# Designing a nanobody against the toxin RelE

A glutamate projects from a helix near the C terminus of the target, setting a negative charge among leucines and lysines just where two loops of the starting nanobody meet. The target is the addiction module toxin RelE from Alphaproteobacteria.

Target sequence: MDKAPVHTVVATLAFQKRAKALGVSEAELNAIYDLYQSNPGFGKVEPRTGGLRKGRVAKAATGKSGGYRVFSFFADAANPVFLLWMIDKTDDDSLTGEQKNAFKAALAKLKKELRK

Starting nanobody (VHH): QVQLQESGGGLVQAGGSLRLSCAASGGTSSIKTVGWFRQAPGKEREFVAASYKLLELLYYADSVRGRFTISRDNAKNTVYLEMNSLKPEDTAVYYCAASLSRKFKLGVEEEYNFWGQGTQVTVSS

Backbone model:
């Protein structure tokens, strides 16, 4: 059996709650998971976050403006990609400095677990 | 030793909802992951969902993503599986399992050392 690789995608509770608060549909959520399953390194690394990636994801519904920004961490192919947060571009432009510091701390804990 | 007890199973119509509970006791401070698996008659047991304690990391099988939600109450040492939009294909015995492993192999049955007895979920058309 030689299938296209499907990478493990893991989310934080914060990501899940945020997606619900933003009204992300089941179809949109599945599309996000599918994207990261096939492209775990999606997005660009944000400076001074310890490796947090910001990925730009279009909204599925016609007539909705903007898109989503998905924040993820991907160390290497031996580990899952982690979905940590998301924002709706119409509400927020980027993470605050305080948020970046919080994610840097969370990633430090996660990296410690990964070294095992 | 860690002991796990599932509850909350039952009969429900397609499109309905159920919440399963997994209460843990014994040496629970060492548990890293609590997962849910299920087994339909005549089929192999398959992964459903897992919660890793650190940062409350969540992992779902593709077939349940968006419909099922796993959550924790650490004060009660209990993990919940909220199942919404249930389909007849979700009919199975649901098992709670726990792992002490720090590996992020959350859907790998062999990584789970402690298992509950299971609770039946039946989804009728």
């Amino acid at each position: 059996m030689d299938k296209a690789p499907v990478h493990t995608v893991v989310a934080t509770l914060a990501f899940q709650k945020r997606a619900k608060a933003l009204g992300v549909s089941e179809a949109e959520l599945n599309a996000i998971y599918d994207l990261y399953q096939s492209n775990p390194g999606f997005g660009k690394v944000e400076p001074r976050t310890g490796g947090l990636r910001k990925g730009r994801v279009a909204k599925a519904a016609t007539g909705k403006s903007g898109g989503y920004r998905v924040f993820s961490f991907f160390a290497d192919a031996a580990n899952p990609v982690f979905l940590l947060w998301m924002i709706d571009k119409t509400d927020d432009d980027s993470l605050t400095g305080e948020q970046k510091n919080a994610f840097k701390a969370a990633l430090a804990k996660l990296k410690k677990e990964l070294r095992k | 030793q860690v002991q796990l007890q599932e509850s909350g199973g039952g009969l429900v119509q397609a499109g309905g909802s159920l919440r399963l509970s997994c209460a843990a006791s014994g040496g629970t401070s060492s548990i890293k992951t609590v997962g849910w698996f299920r087994q339909a008659p005549g089929k192999e047991r398959e992964f459903v969902a897992a919660s890793y304690k650190l940062l409350e990391l969540l992992y779902y099988a593709d077939s349940v993503r968006g419909r099922f939600t796993i959550s924790r109450d650490n004060a009660k040492n209990t993990v919940y599986l909220e199942m919404n939009s249930l389909k007849p294909e979700d009919t199975a015995v649901y098992y709670c399992a726990a792992s002490l492993s720090r590996k992020f192999k959350l859907g790998v049955e062999e990584e789970y050392n402690f298992w509950g007895q299971g609770t039946q979920v039946t989804v009728s058309s």

All structures and outcomes here are a model's predictions, plausible but untested by experiment. Numbering runs sequentially along each chain and follows no antibody scheme.

That glutamate is target Glu113, and the loops are CDR2 and CDR3. CDR2 also runs alongside the target strand from Val9 to Thr12, while the framework reaches the helix bearing target Asn30 and Asp34. Each variant is built on, and compared with, the best design so far, called the incumbent.

## 1. p.Leu55Phe and p.Leu58Val

Two CDR2 leucines change together, through p.Leu55Phe and p.Leu58Val, and predicted affinity is lower. In the incumbent, Leu55 rests against target Ala106 and Leu110. Leu58 makes a backbone hydrogen bond with target Ala11 and touches Thr12, Leu13 and Gln16. The variant cannot be placed reliably on the target, and this result alone cannot apportion the blame.

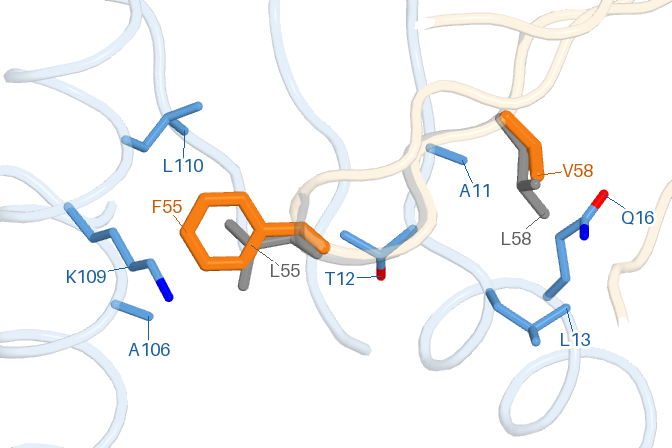
Substitutions p.Leu55Phe and p.Leu58Val, with old side chains in gray, new ones in orange and target residues, including Ala11, Leu13 and Leu110, in blue. In every panel, a dashed line is a polar contact in that particular model; only those that persist from model to model count as bonds in the text.

## 2. p.Leu55Phe

On its own, p.Leu55Phe is disfavored by the calculation. The ring keeps target Ala106 and Leu110 and adds Lys109, but binder Leu54 loses its contact with that lysine. The larger side chain may simply take over its neighbor's space. Since this variant retains a defined pose, Val58 probably contributes to the loss of one in variant 1.

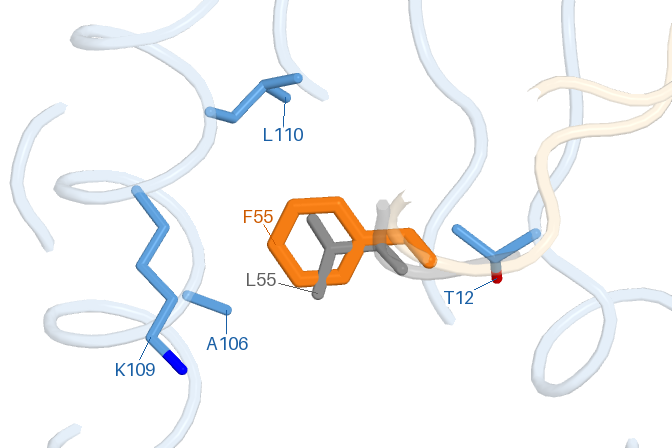
Substitution p.Leu55Phe beside target Ala106, Lys109 and Leu110.

## 3. p.Phe104Gly

In CDR3, p.Phe104Gly is expected to reduce affinity greatly. Phe104 lies against target Pro80, Phe82, Glu113 and Leu114, a mostly nonpolar patch. With glycine, the model finds no dependable binding arrangement. Removing the ring probably uncovers the patch and may also loosen the loop.

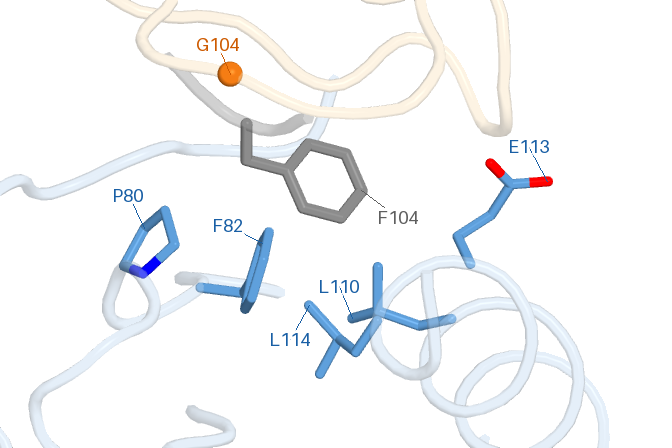
Substitution p.Phe104Gly, laid onto the incumbent's pose, with target Pro80, Phe82 and Leu114.

## 4. p.Val108Ile

Predicted binding is essentially unchanged by p.Val108Ile in CDR3. Neither side chain makes lasting contact with the target, so the extra carbon presumably has little to offer. Elsewhere, binder Leu54 loses touch with target Lys109. The starting design remains the incumbent.

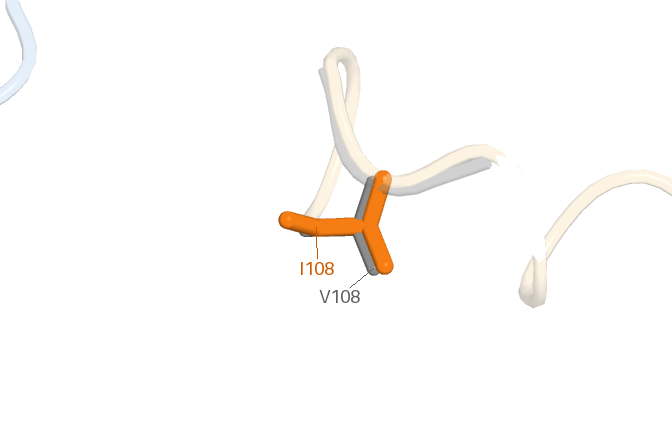
Substitution p.Val108Ile, with no target residue near enough to draw.

## 5. p.Leu54Ile

The CDR2 substitution p.Leu54Ile is computed to be favorable. Both isomers lie against target Lys109 and Glu113, and the contacts that change are elsewhere. The backbone of binder Ile70 gains a hydrogen bond to target Gln16, and binder Leu106 reaches target Pro80, while binder Tyr52 and Phe104 lose their contacts with Glu113.

Branching closer to the backbone may shift how the loop sits, but these exchanges do not clearly explain the gain. Ile54 is carried forward.

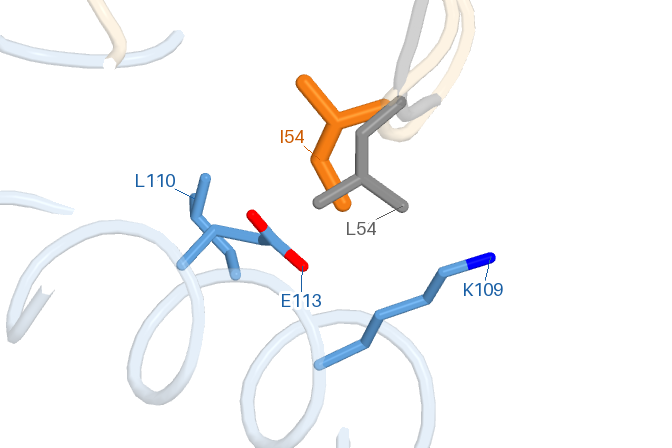
Substitution p.Leu54Ile with target Lys109, Leu110 and Glu113.

## 6. p.Tyr52Arg

With p.Tyr52Arg, also in CDR2, predicted affinity is higher. The incumbent's Tyr52 has no stable partner on the target, whereas arginine forms a salt bridge with target Glu113. Its reach and positive charge plausibly account for the gain.

Other contacts shift too. Binder Tyr59, Arg102 and Phe104 pick up target Val9, Lys116 and Glu113, respectively. Binder Leu58 loses target Thr12, and the contacts gained in variant 5 disappear. The new incumbent carries Arg52 and Ile54.

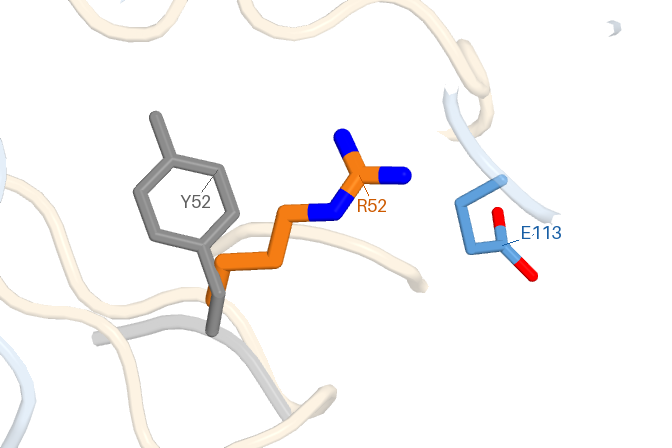
Substitution p.Tyr52Arg beside target Glu113.

## 7. p.Phe104His

The calculation strongly disfavors p.Phe104His. In this incumbent, Phe104 contacts target Pro80, Phe82, Leu110, Glu113 and Leu114, but with histidine the nanobody's placement becomes uncertain. Histidine is aromatic, yet smaller and more polar, which suggests that a flat ring alone does not satisfy this patch.

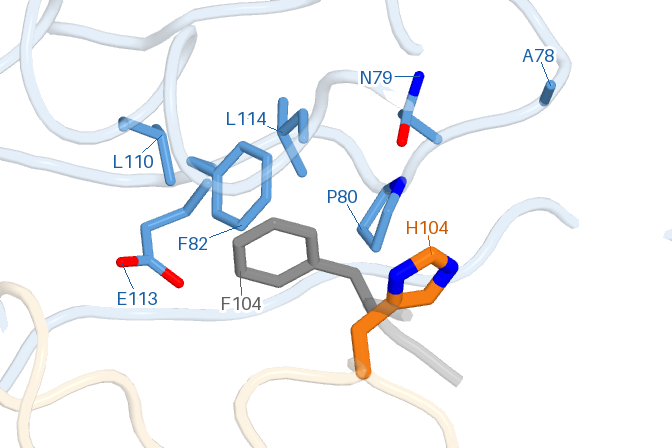
Substitution p.Phe104His among target Pro80, Phe82, Leu110 and Leu114.

## 8. p.Leu55Thr

Predicted binding is sharply reduced by p.Leu55Thr. Leucine reaches target Ala106 and Leu110, whereas the threonine variant yields no trustworthy complex. Threonine is shorter and carries a hydroxyl, so it probably covers this nonpolar face of the helix poorly.

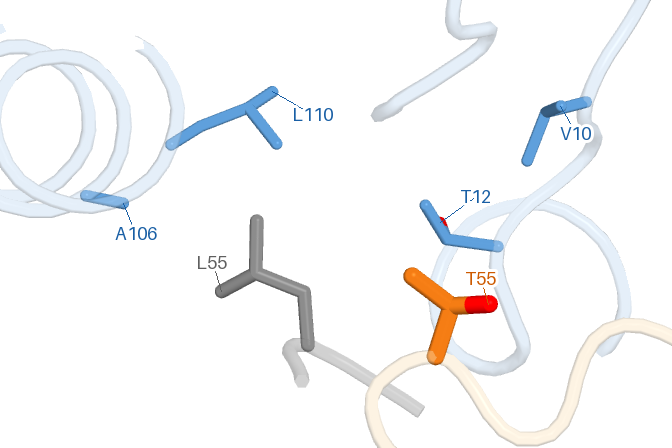
Substitution p.Leu55Thr with target Val10, Thr12, Ala106 and Leu110.

## 9. p.Glu56Gln and p.Phe104Ile

Combining p.Glu56Gln in CDR2 with p.Phe104Ile in CDR3 is computed to be highly unfavorable. In the incumbent, Glu56 touches target Leu13 and shares a backbone hydrogen bond with it, while Phe104 covers the patch around target Phe82. The variant has no well-defined pose. Loss of the ring is a reasonable suspect, given variants 3 and 7, but the two effects cannot be separated.

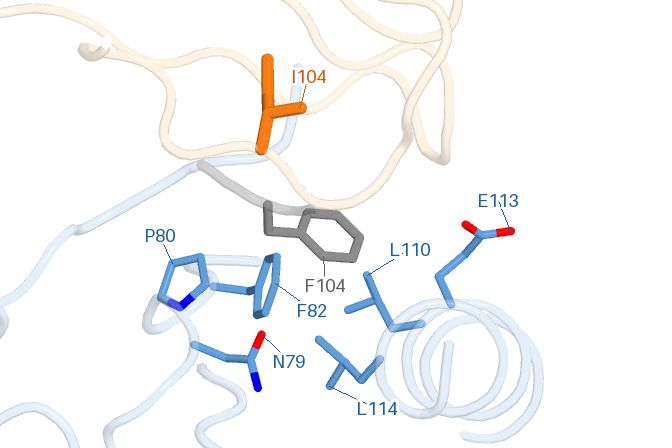
Substitution p.Phe104Ile, laid onto the incumbent's pose, with target Pro80, Phe82 and Leu114.

## 10. p.Leu58Trp

Predicted affinity is far lower with p.Leu58Trp. Leu58 sits against target Leu13 and Gln16 while its backbone bonds to Ala11, and the model cannot settle on a position for the tryptophan variant. The bulky indole may not fit while the two backbones stay close enough to pair.

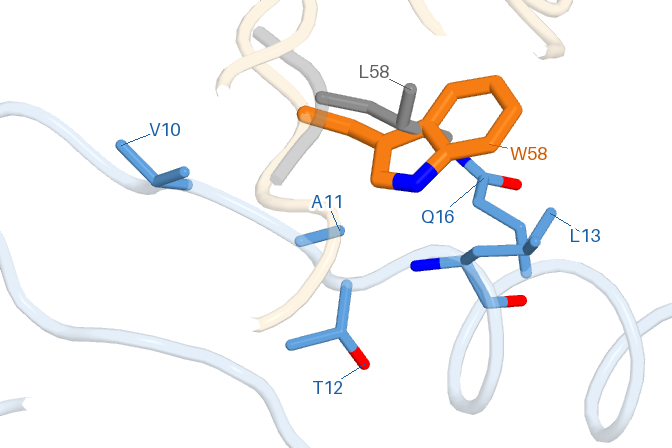
Substitution p.Leu58Trp beside target Ala11, Leu13 and Gln16.

## 11. p.Leu58Tyr

A smaller aromatic at the same position, p.Leu58Tyr, is expected to reduce affinity severely. Leucine's contacts with target Ala11, Leu13 and Gln16 again give way to an unresolved pose. Taken with tryptophan and, less directly, valine, this suggests that the site suits leucine's particular size and shape.

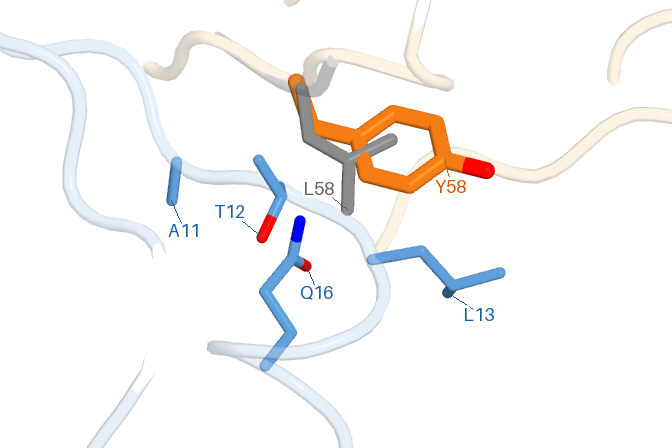
Substitution p.Leu58Tyr with target Ala11, Thr12, Leu13 and Gln16.

## 12. p.Glu56Arg

The charge reversal p.Glu56Arg is heavily disfavored by the calculation. Arginine keeps both the backbone hydrogen bond and the packing with target Leu13, and the only contact lost is between binder Tyr59 and target Val10. The contacts hardly explain so large a drop. An electrostatic penalty is possible, though unproven.

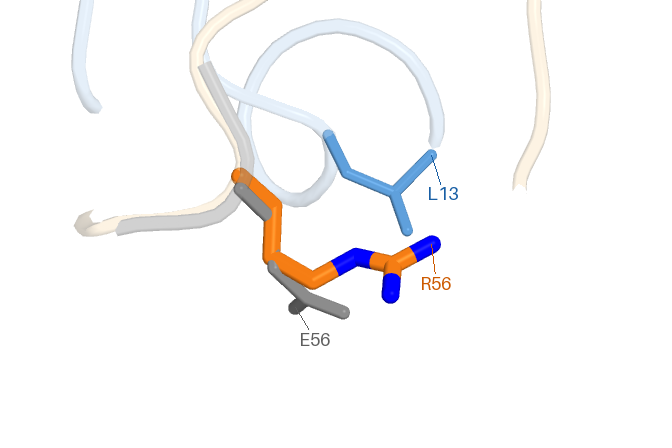
Substitution p.Glu56Arg next to target Leu13.

## 13. p.Ile54Glu and p.Leu55Phe

When p.Ile54Glu and p.Leu55Phe come together, predicted binding is improved. Position 54 gives up its packing against target Lys109 and Glu113 and puts a negative charge near the latter. Binder Arg52 also loses its salt bridge. Meanwhile, position 55 leaves target Ala106, keeps Leu110 and gains Lys109 and Glu113.

The charge changes look costly, so the contacts give no full explanation. Perhaps the ring takes over helix surface that Ile54 vacates, whereas in variant 2 it competes with Leu54. Neither substitution can be credited alone, and both join Arg52 in the new incumbent.

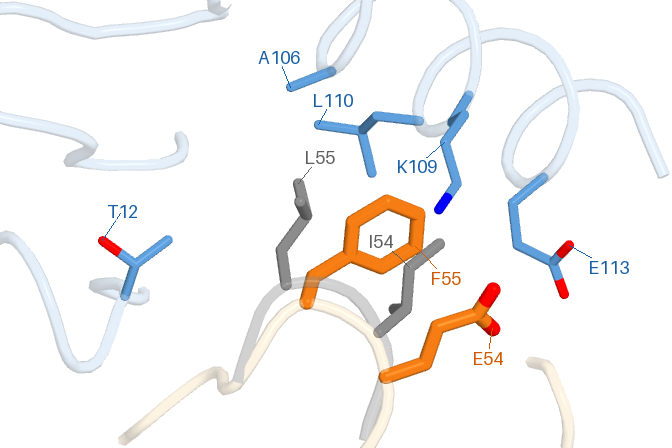
Substitutions p.Ile54Glu and p.Leu55Phe with target Lys109, Leu110 and Glu113.

## 14. p.Leu57Val

Shortening a CDR2 side chain through p.Leu57Val makes predicted affinity much lower. Valine still touches target Val10 and Phe82 but no longer reaches Thr12, and binder Arg102 loses its packing against target Lys116. Leucine's length probably fills the space over these strand residues more completely.

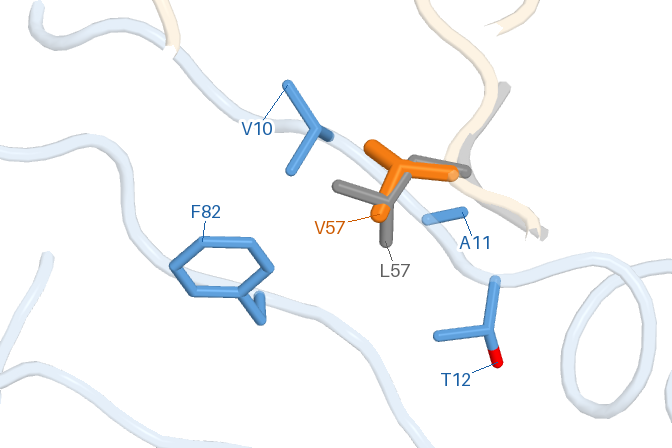
Substitution p.Leu57Val with target Val10, Thr12 and Phe82.

## 15. p.Phe55Asn and p.Glu56Leu

The pair p.Phe55Asn and p.Glu56Leu is computed to be very unfavorable. The incumbent's Phe55 covers target Lys109, Leu110 and Glu113, and its Glu56 pairs with target Leu13. No convincing complex emerges for the variant. A small polar residue at 55 echoes variant 8, and losing the acid at 56 echoes variant 12, so either or both could be responsible.

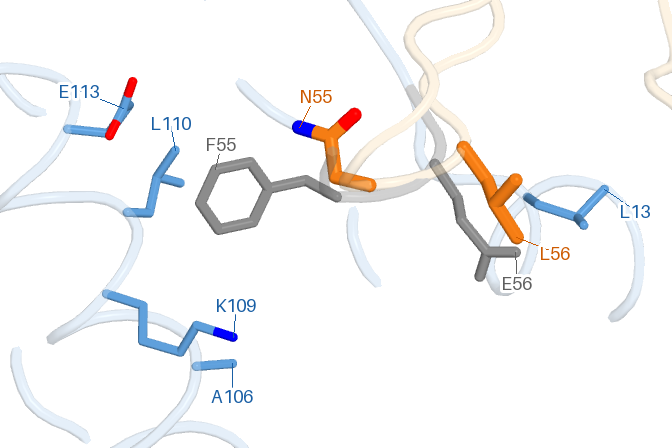
Substitutions p.Phe55Asn and p.Glu56Leu, laid onto the incumbent's pose, with target Leu13, Lys109, Leu110 and Glu113.

## 16. p.Phe104Gln

Predicted binding is greatly reduced by p.Phe104Gln. Phenylalanine spans target Pro80, Phe82, Leu110, Glu113 and Leu114, and with glutamine the binding geometry is left in doubt. A flexible, polar amide is presumably a poor replacement for a rigid hydrophobic ring here.

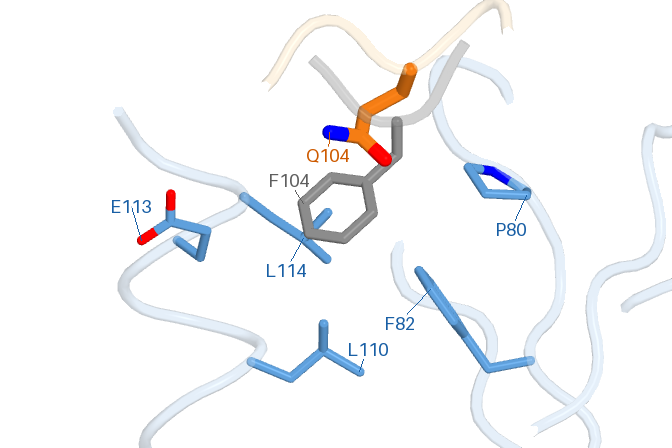
Substitution p.Phe104Gln among target Pro80, Phe82, Leu110 and Leu114.

## What this target wants from a binder

The best design overall is variant 13, which differs from the start by p.Tyr52Arg, p.Leu54Glu and p.Leu55Phe. Its predicted affinity is far higher than that of the starting design, and its interface is modelled with confidence.

Final nanobody: QVQLQESGGGLVQAGGSLRLSCAASGGTSSIKTVGWFRQAPGKEREFVAASRKEFELLYYADSVRGRFTISRDNAKNTVYLEMNSLKPEDTAVYYCAASLSRKFKLGVEEEYNFWGQGTQVTVSS

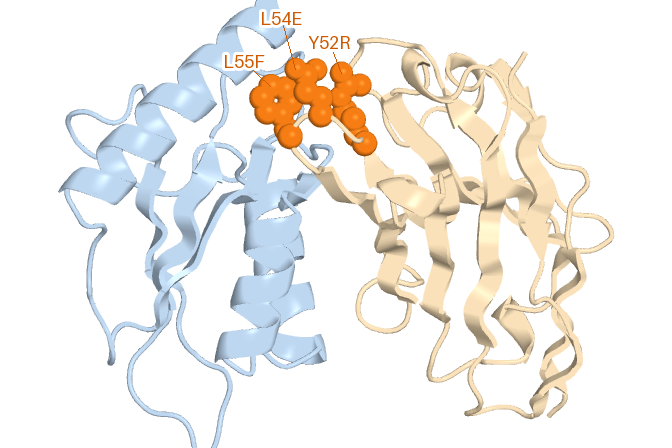
The final complex, with the target in pale blue, the binder in pale orange and side chains that differ from the start as orange spheres.

The predictions favor a CDR2 that pairs with the target's backbone, through binder Glu56 to target Leu13 and binder Leu58 to target Ala11. They favor leucine at binder positions 57 and 58, and phenylalanine at 104 to cover the patch around target Phe82. Binder Tyr59 lies along target Thr8 to Val10. Framework Tyr60, Asp62 and Arg65 add polar contacts with target Gln16, Gln37, and Asn30 and Asp34, respectively, although no variant tests these positions or Tyr59.

Along the target's C-terminal helix, the calculation prefers a sizable hydrophobe at binder position 55: leucine when Leu54 is its neighbor, or phenylalanine in the design with Glu54 and Arg52. Arginine at 52 is favored when introduced, though its salt bridge is absent from the final complex.

The predictions argue against small or polar residues at 55 and 104, arginine at 56, valine at 57 and bulky aromatics at 58. They also support judging positions 54 and 55 together, since a substitution disfavored alone can belong to a favored pair.